# A nanobody against a mitochondrial Cx9C protein

The target was Cx9C motif-containing protein 4, mitochondrial, from Hypocreomycetidae.

Target sequence: MDWRKGQKEDLKVNPPCHPRAFELTDCLTKNGYKEEKCQSVILSLYECCEAFYRSNGESAVSASCPKPDLLRLKLMRLREESCEPASTN

Starting nanobody, numbered sequentially along the chain: QVQLQESGGGLVQAGGSLRLSCAASGRTSSIYIMGWFRQAPGKEREFVATVRFEGGIIVYADFVKGRFTLSRDNAKNMVYLQMNSLKPEDTAVYYCGASETEFILPDREYYDYWGQGTQVTVSS

Predicted structure:
Amino acid sequence: MDWRKGQKEDLKVNPPCHPRAFELTDCLTKNGYKEEKCQSVILSLYECCEAFYRSNGESAVSASCPKPDLLRLKLMRLREESCEPASTN
Amino acid sequence: QVQLQESGGGLVQAGGSLRLSCAASGRTSSIYIMGWFRQAPGKEREFVATVRFEGGIIVYADFVKGRFTLSRDNAKNMVYLQMNSLKPEDTAVYYCGASETEFILPDREYYDYWGQGTQVTVSS
């Protein structure tokens, strides 16, 4: 019976979102802890954390996730950067 | 709920050494990361070194260049910063920080708890 692992792996592991945090740590290690080289991995983690708080309430805790206020600030910054006309297409 | 207390700061001549200590007390079971930042006059607080308790991963800022060594004693909830080959530009208030997140980013916004700081002054 693997419903927990196959369909809710990121939100059902302990701590919730840990696989995304592990990938962030791996990316940072390979890139000299330069956050700007890991923005897509950071966004993936923060989106998992957004889903975590949506599903469990903002009183819930995961060591893989920033606190809700910081998460919102960081997501706002990342989303503003992605809305800049940096693409040449 | 978590208190951090730094010690070991002081005045030292260039080329000298100091060992900073940070003791954590209170509800320390939620702390995954402890480390050091510093703030020189007129500058923003900057990352120095931090350790993630799980796995013992230690990250140093580039300016450390092997001069500082971070270590910890889990039994005593202590981290230490051994600072060797000190330079006048190392003069700053050194802050111990702790985080309830399990990943290291060199950004002070991720640190939930701070000590009051200990002054390190390196004279030429």

All structures and effects described here were predicted by computation, and none was confirmed by experiment.

## The later part of CDR3, and CDR2

Step 1, D107G/Y110L in CDR3, ranked lower than the starting sequence. The binder's Asp107 had formed a salt bridge with target Lys74, while lying near the like-charged Glu35; glycine made no lasting contact. Leu110 kept the tyrosine's contacts with target Pro66 and Leu70, but lost those with Lys74 and the hydrogen bond to Tyr46. Either change could have been responsible, and neither was kept.

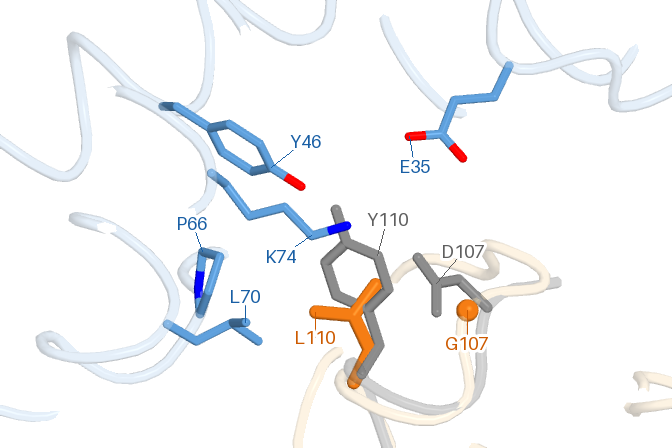
D107G/Y110L near target Glu35, Tyr46, Pro66, Leu70 and Lys74, with old side chains in gray, new ones in orange and target residues in blue. Only one of the repeated predictions is pictured each time, with dashes for its possible hydrogen bonds; the text follows the consensus of the predictions, so the two can differ.

In step 2, P106V was predicted to be tolerated, with no real gain. Valine, like proline, only grazed target Tyr33, and the binder's Phe103 lost contact with target Pro66 at no evident cost. The parent sequence stayed as it was.

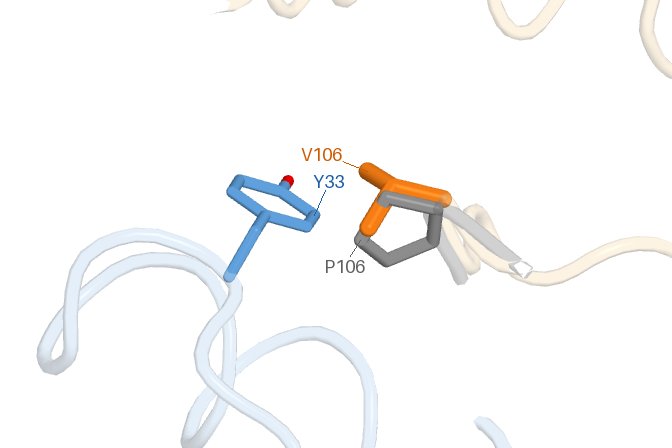
P106V beside target Tyr33.

Step 3 introduced R52T/V59D in CDR2 and gave a poorer predicted binder, which was dropped. The binder's Arg52 had brushed target Thr25, whereas threonine had no stable partner. Asp59 still lay against target Tyr33, as valine had. A carboxylate is a poor match for an aromatic face, which may have contributed, but the two changes were not separated.

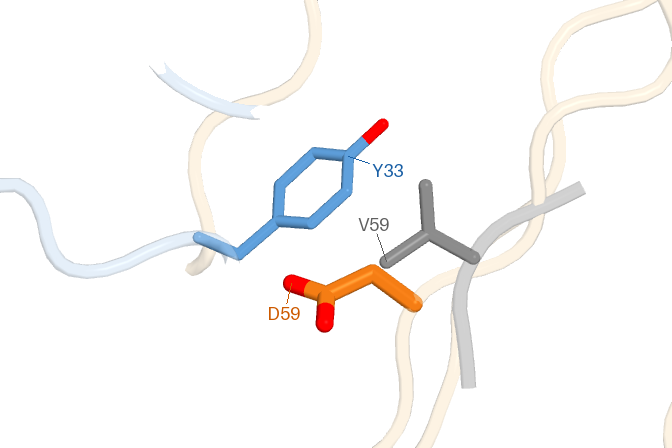
V59D beside target Tyr33.

## CDR3 along the target's helices and loops

With L105M, step 4 ranked higher and became the parent sequence. The binder's Leu105 had rested against target Leu28 and Glu35, and methionine retained only Glu35. Binder Glu102 and Phe103 also lost contact with target Ala21 and Pro66, respectively. The contacts therefore did not explain the gain, although a flexible, unbranched side chain may have fitted more easily.

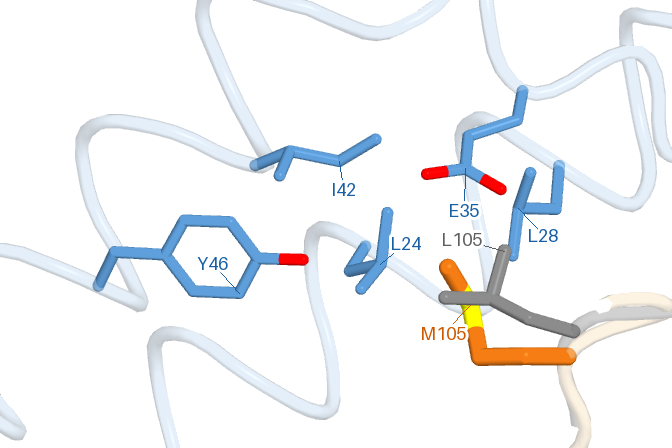
L105M among target Leu24, Leu28, Glu35, Ile42 and Tyr46.

The step 5 pair, T101D/Y110H, was predicted to be severely damaging and was discarded. In the parent sequence, Thr101 had lightly touched target Ala63 and Cys65, while Tyr110 had hydrogen-bonded to target Tyr46 and lain against Pro66, Leu70 and Lys74. The variant could not be placed reliably on the target, so its contacts could not be interpreted.

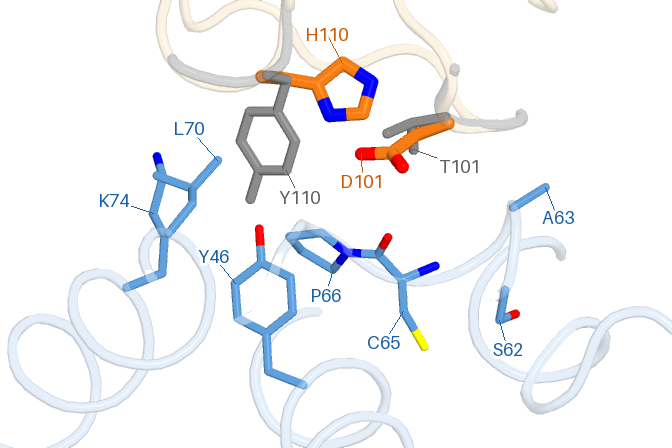
T101D/Y110H with target Tyr46, Ala63, Cys65, Pro66, Leu70 and Lys74.

Step 6, P106L/D112E, was expected to be a stronger binder, and both changes were carried forward. Leu106 settled against target Tyr33, which proline had only grazed. Glu112, like the aspartate before it, made marginal contact with target Lys67, and binder Tyr110 lost contact with target Pro66. Leucine's longer hydrophobic reach was a plausible source of the gain, though it was not tested alone.

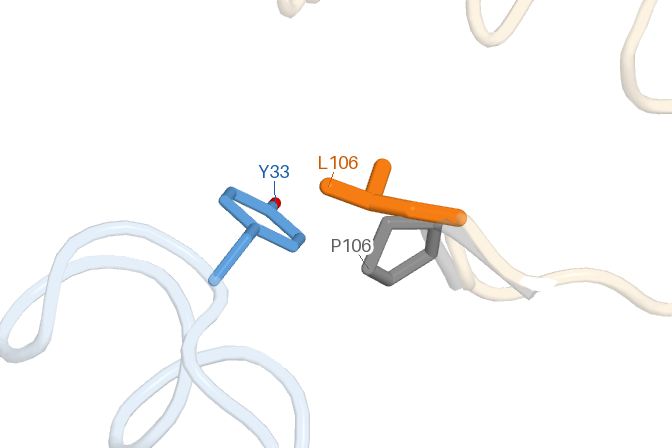
P106L beside target Tyr33.

F103I/M105N, in step 7, ranked far lower and was rejected. The binder's Phe103 had spanned target Ala21, Leu24, Leu45 and Ser64; the smaller isoleucine reached only Ala21 and Leu24. Asn105 exchanged methionine's packing against target Glu35 for a hydrogen bond to it. The new bond evidently did not offset the losses, which probably lay in nonpolar packing at one or both positions.

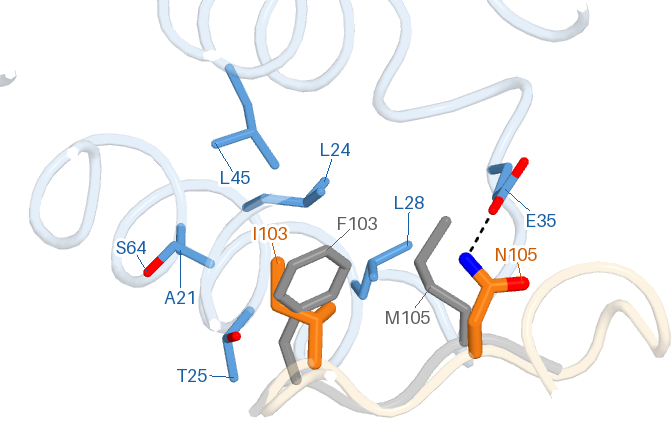
F103I/M105N with target Ala21, Leu24, Leu28, Glu35, Leu45 and Ser64.

Step 8 combined V59I/F103W and yielded a poorer predicted binder, leaving the parent sequence in place. Ile59 still met target Tyr33, and Trp103 touched the same target residues as phenylalanine. Both side chains were bulkier, but the contacts showed no reason for the decline.

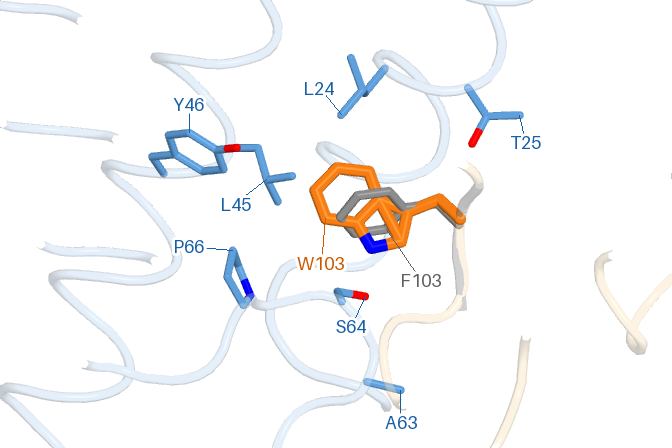
F103W near target Leu24, Leu45, Ser64 and Pro66.

## CDR3 beside the target's Ala63 loop

In step 9, T101D alone was predicted to be damaging and was not kept. Aspartate skimmed target Ala63 and Cys65, as threonine had, and also Pro66. Binder Phe103 traded target Ala21 for Pro66, and binder Glu112 gained a salt bridge with target Lys67. The likely cost was a charge placed beside a largely nonpolar stretch of loop. This change may also have contributed in step 5, although the parent sequence then was different.

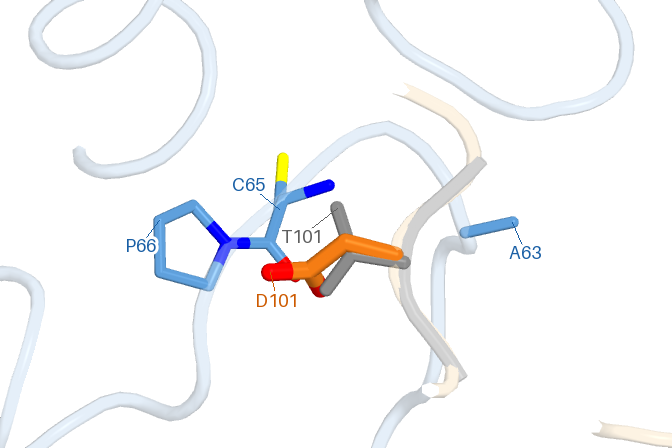
T101D beside target Ala63, Cys65 and Pro66.

The charge reversal E102K, step 10, ranked lower and was set aside. The binder's Glu102 had hydrogen-bonded to target His18 and Ser64. Lysine lost these bonds and the packing against Ser64, keeping only contact with target Ala63, including a backbone-to-backbone hydrogen bond. A backbone bond needs no particular side chain, but lysine's amine cannot accept hydrogen bonds as a carboxylate does.

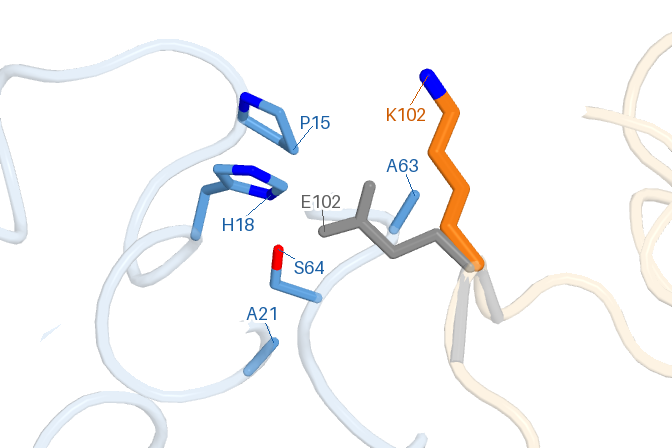
E102K near target His18, Ala63 and Ser64.

Step 11, E102A, was expected to be a much weaker binder, and glutamate stayed. Alanine likewise held only target Ala63. In addition, binder Ile104 and Met105 came away from target Tyr33 and Glu35, although binder Phe103 and Tyr110 regained target Pro66. Both substitutions pointed to the value of glutamate's hydrogen bonds, and the larger drop with alanine may have reflected a shift in the neighbouring part of CDR3.

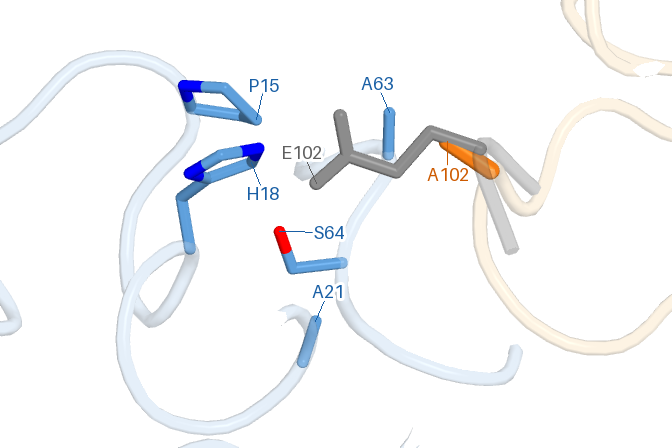
E102A near target His18, Ala63 and Ser64.

T101F, in step 12, was predicted to be advantageous and entered the parent sequence. Where threonine had made only glancing contacts, the phenylalanine ring lay against target Leu45, Ser64 and Cys65. Binder Phe103 left target Leu24, Leu45 and Ser64 and took up His18, Phe22 and Thr25, while keeping Ala21. The two rings thus seemed to cover more surface between them. Together with T101D, this suggested that the site favored hydrophobic bulk over negative charge.

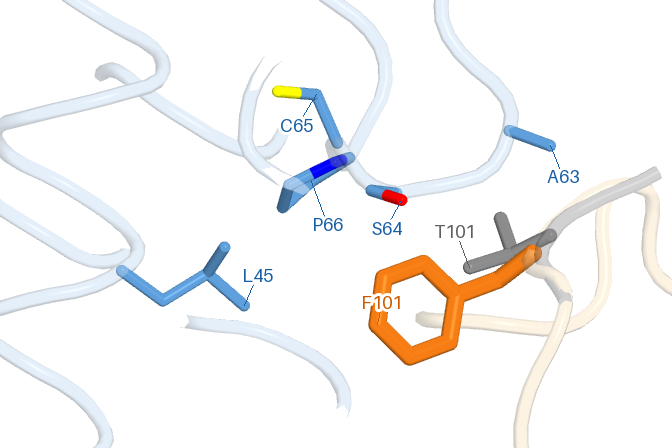
T101F with target Leu45, Ala63, Ser64, Cys65 and Pro66.

## The helical face and the edges of the interface

Step 13, M105F, was a poorer predicted binder, so methionine was retained. In this parent sequence, Met105 touched target Leu24, Leu28 and Glu35; phenylalanine exchanged Leu28 for Ile42. The binder's other rings shifted too, with Phe101 moving from target Leu45 to Tyr46 and Pro66, and Phe103 from His18 to Leu24. Binder Glu102 lost its hydrogen bond to target His18. A rigid ring at position 105 may have crowded its neighbours out of place.

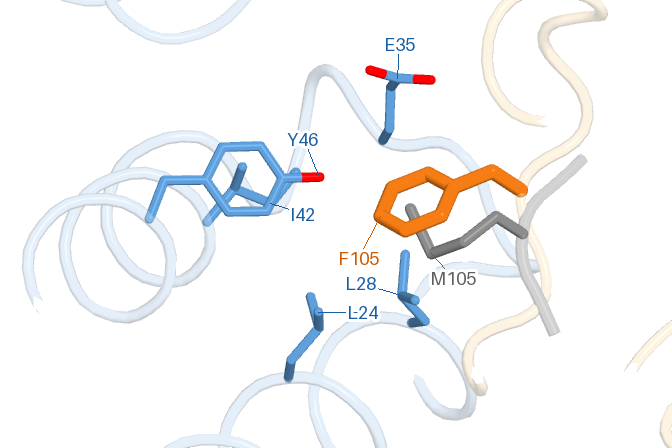
M105F among target Leu24, Leu28, Glu35 and Ile42.

In step 14, E109D ranked about level with the parent sequence and was not adopted. The shorter aspartate lost contact with target Leu70 but preserved the salt bridges with Lys74 and Arg77. Charge appeared to matter more here than length.

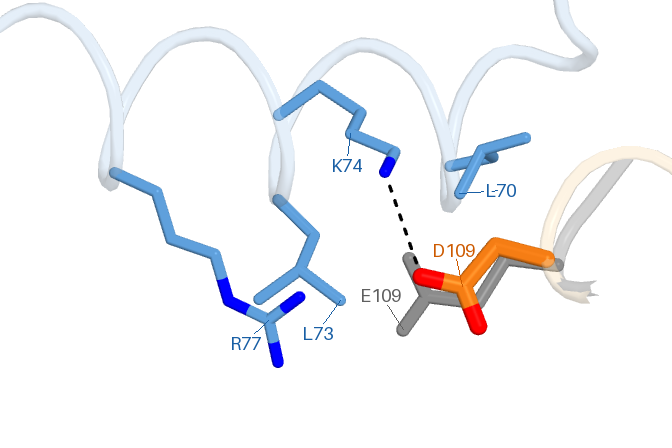
E109D near target Leu70, Lys74 and Arg77.

Y110E, step 15, was predicted to be highly damaging and was discarded. The binder's Tyr110 had joined a hydrogen bond to target Tyr46 with packing against Pro66 and Leu70. With glutamate, no dependable binding arrangement emerged. Presumably a carboxylate could not replace the ring on this nonpolar patch.

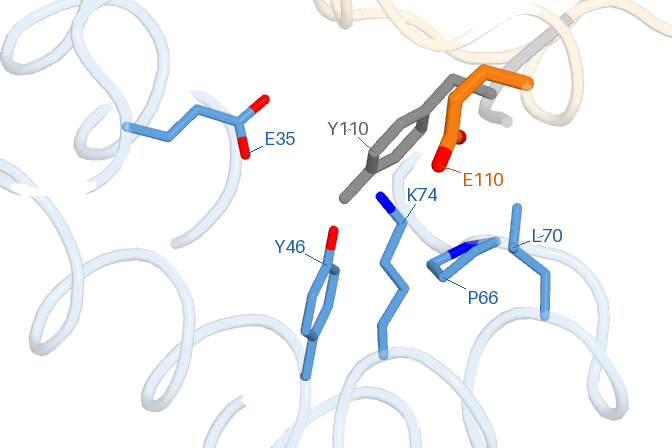
Y110E with target Glu35, Tyr46, Pro66, Leu70 and Lys74.

Step 16, F103N/Y110M, was expected to be a weaker binder and was not carried forward. Asn103 hydrogen-bonded to target Thr25 and the backbone of Ala21 and touched Leu24, but gave up the ring's contacts with His18 and Phe22. Met110 kept target Pro66 and Leu70 without the bond to Tyr46. Among other shifts, binder Met105 lost target Leu24 and Leu28, and framework Asp62 gained a salt bridge with target Lys34. The new polar contacts apparently did not make up for the loss of the rings, whose separate effects were unresolved.

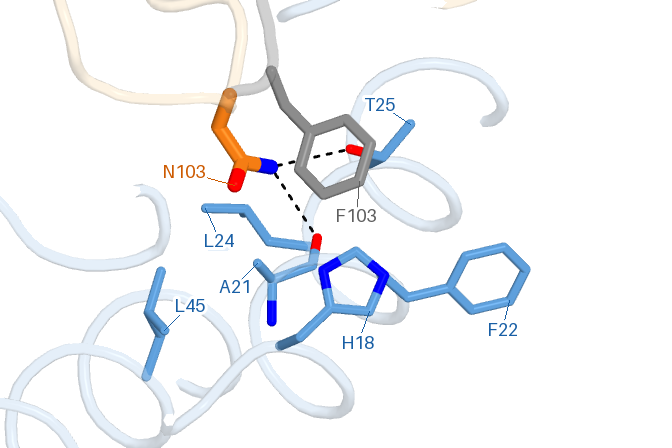
F103N near target His18, Ala21, Phe22, Leu24 and Thr25.

The CDR1 change I31T, in step 17, was predicted to be tolerated but brought no advantage, and the parent sequence stood. Neither side chain made sustained contact with the target, which probably explained the neutral result.

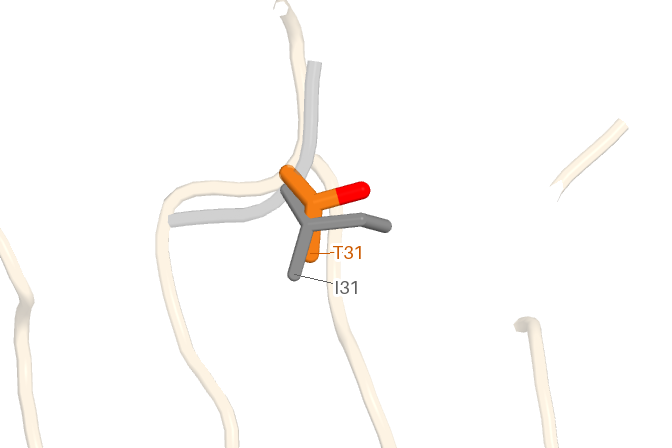
I31T, with no target residue close enough to be drawn.

Step 18, Y110D, ranked far lower and was rejected. Aspartate formed a salt bridge with target Lys74, but sat near the like-charged Glu35 and lost tyrosine's contacts with Tyr46, Pro66 and Leu70. Binder Glu100, Phe101 and Met105 also lost packing against target Lys67, Leu45 and Leu28, respectively. As with glutamate, an acid seemed unable to stand in for the ring, even with a lysine to pair with.

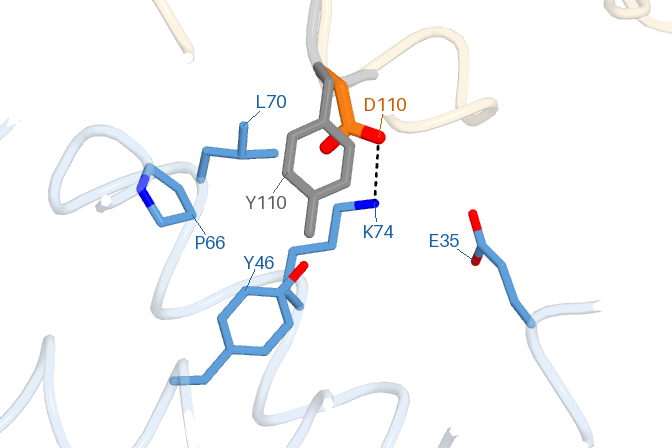
Y110D with target Glu35, Tyr46, Pro66, Leu70 and Lys74.

## The interface as a whole

The best design was that of step 12, carrying T101F/L105M/P106L/D112E. It ranked far higher than the starting nanobody, and its interface was predicted with confidence.

Final sequence: QVQLQESGGGLVQAGGSLRLSCAASGRTSSIYIMGWFRQAPGKEREFVATVRFEGGIIVYADFVKGRFTLSRDNAKNMVYLQMNSLKPEDTAVYYCGASEFEFIMLDREYYEYWGQGTQVTVSS

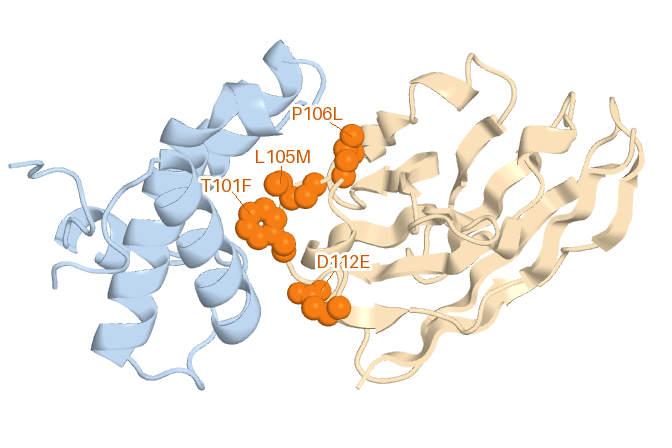
The final complex, with the target in pale blue, the binder in pale orange and side chains that differ from the start as orange spheres.

The predictions favored a CDR3 with a hydrophobic centre and precisely placed polar groups. Binder position 101 suited an aromatic ring against target Leu45, Ser64 and Cys65, and position 102 a glutamate bonded to His18 and Ser64. Position 110 suited tyrosine, whose ring covered target Pro66 and Leu70 while it hydrogen-bonded to Tyr46. Flexible methionine was preferred at 105, against target Leu24, Leu28 and Glu35. Phenylalanine at 103 and leucine at 106 were also favored, though that evidence came from paired changes.

Around this centre, binder Val59, Ile104 and Leu106 met target Tyr33, and the acids at binder positions 100, 107 and 109 paired with target Lys67, Lys74 and Arg77. Either acid served at 109.

The predictions argued against acids at binder positions 101 and 110, against giving up Glu102, and against phenylalanine at 105. On this target, a new hydrogen bond or salt bridge did not rescue any design that had surrendered aromatic packing.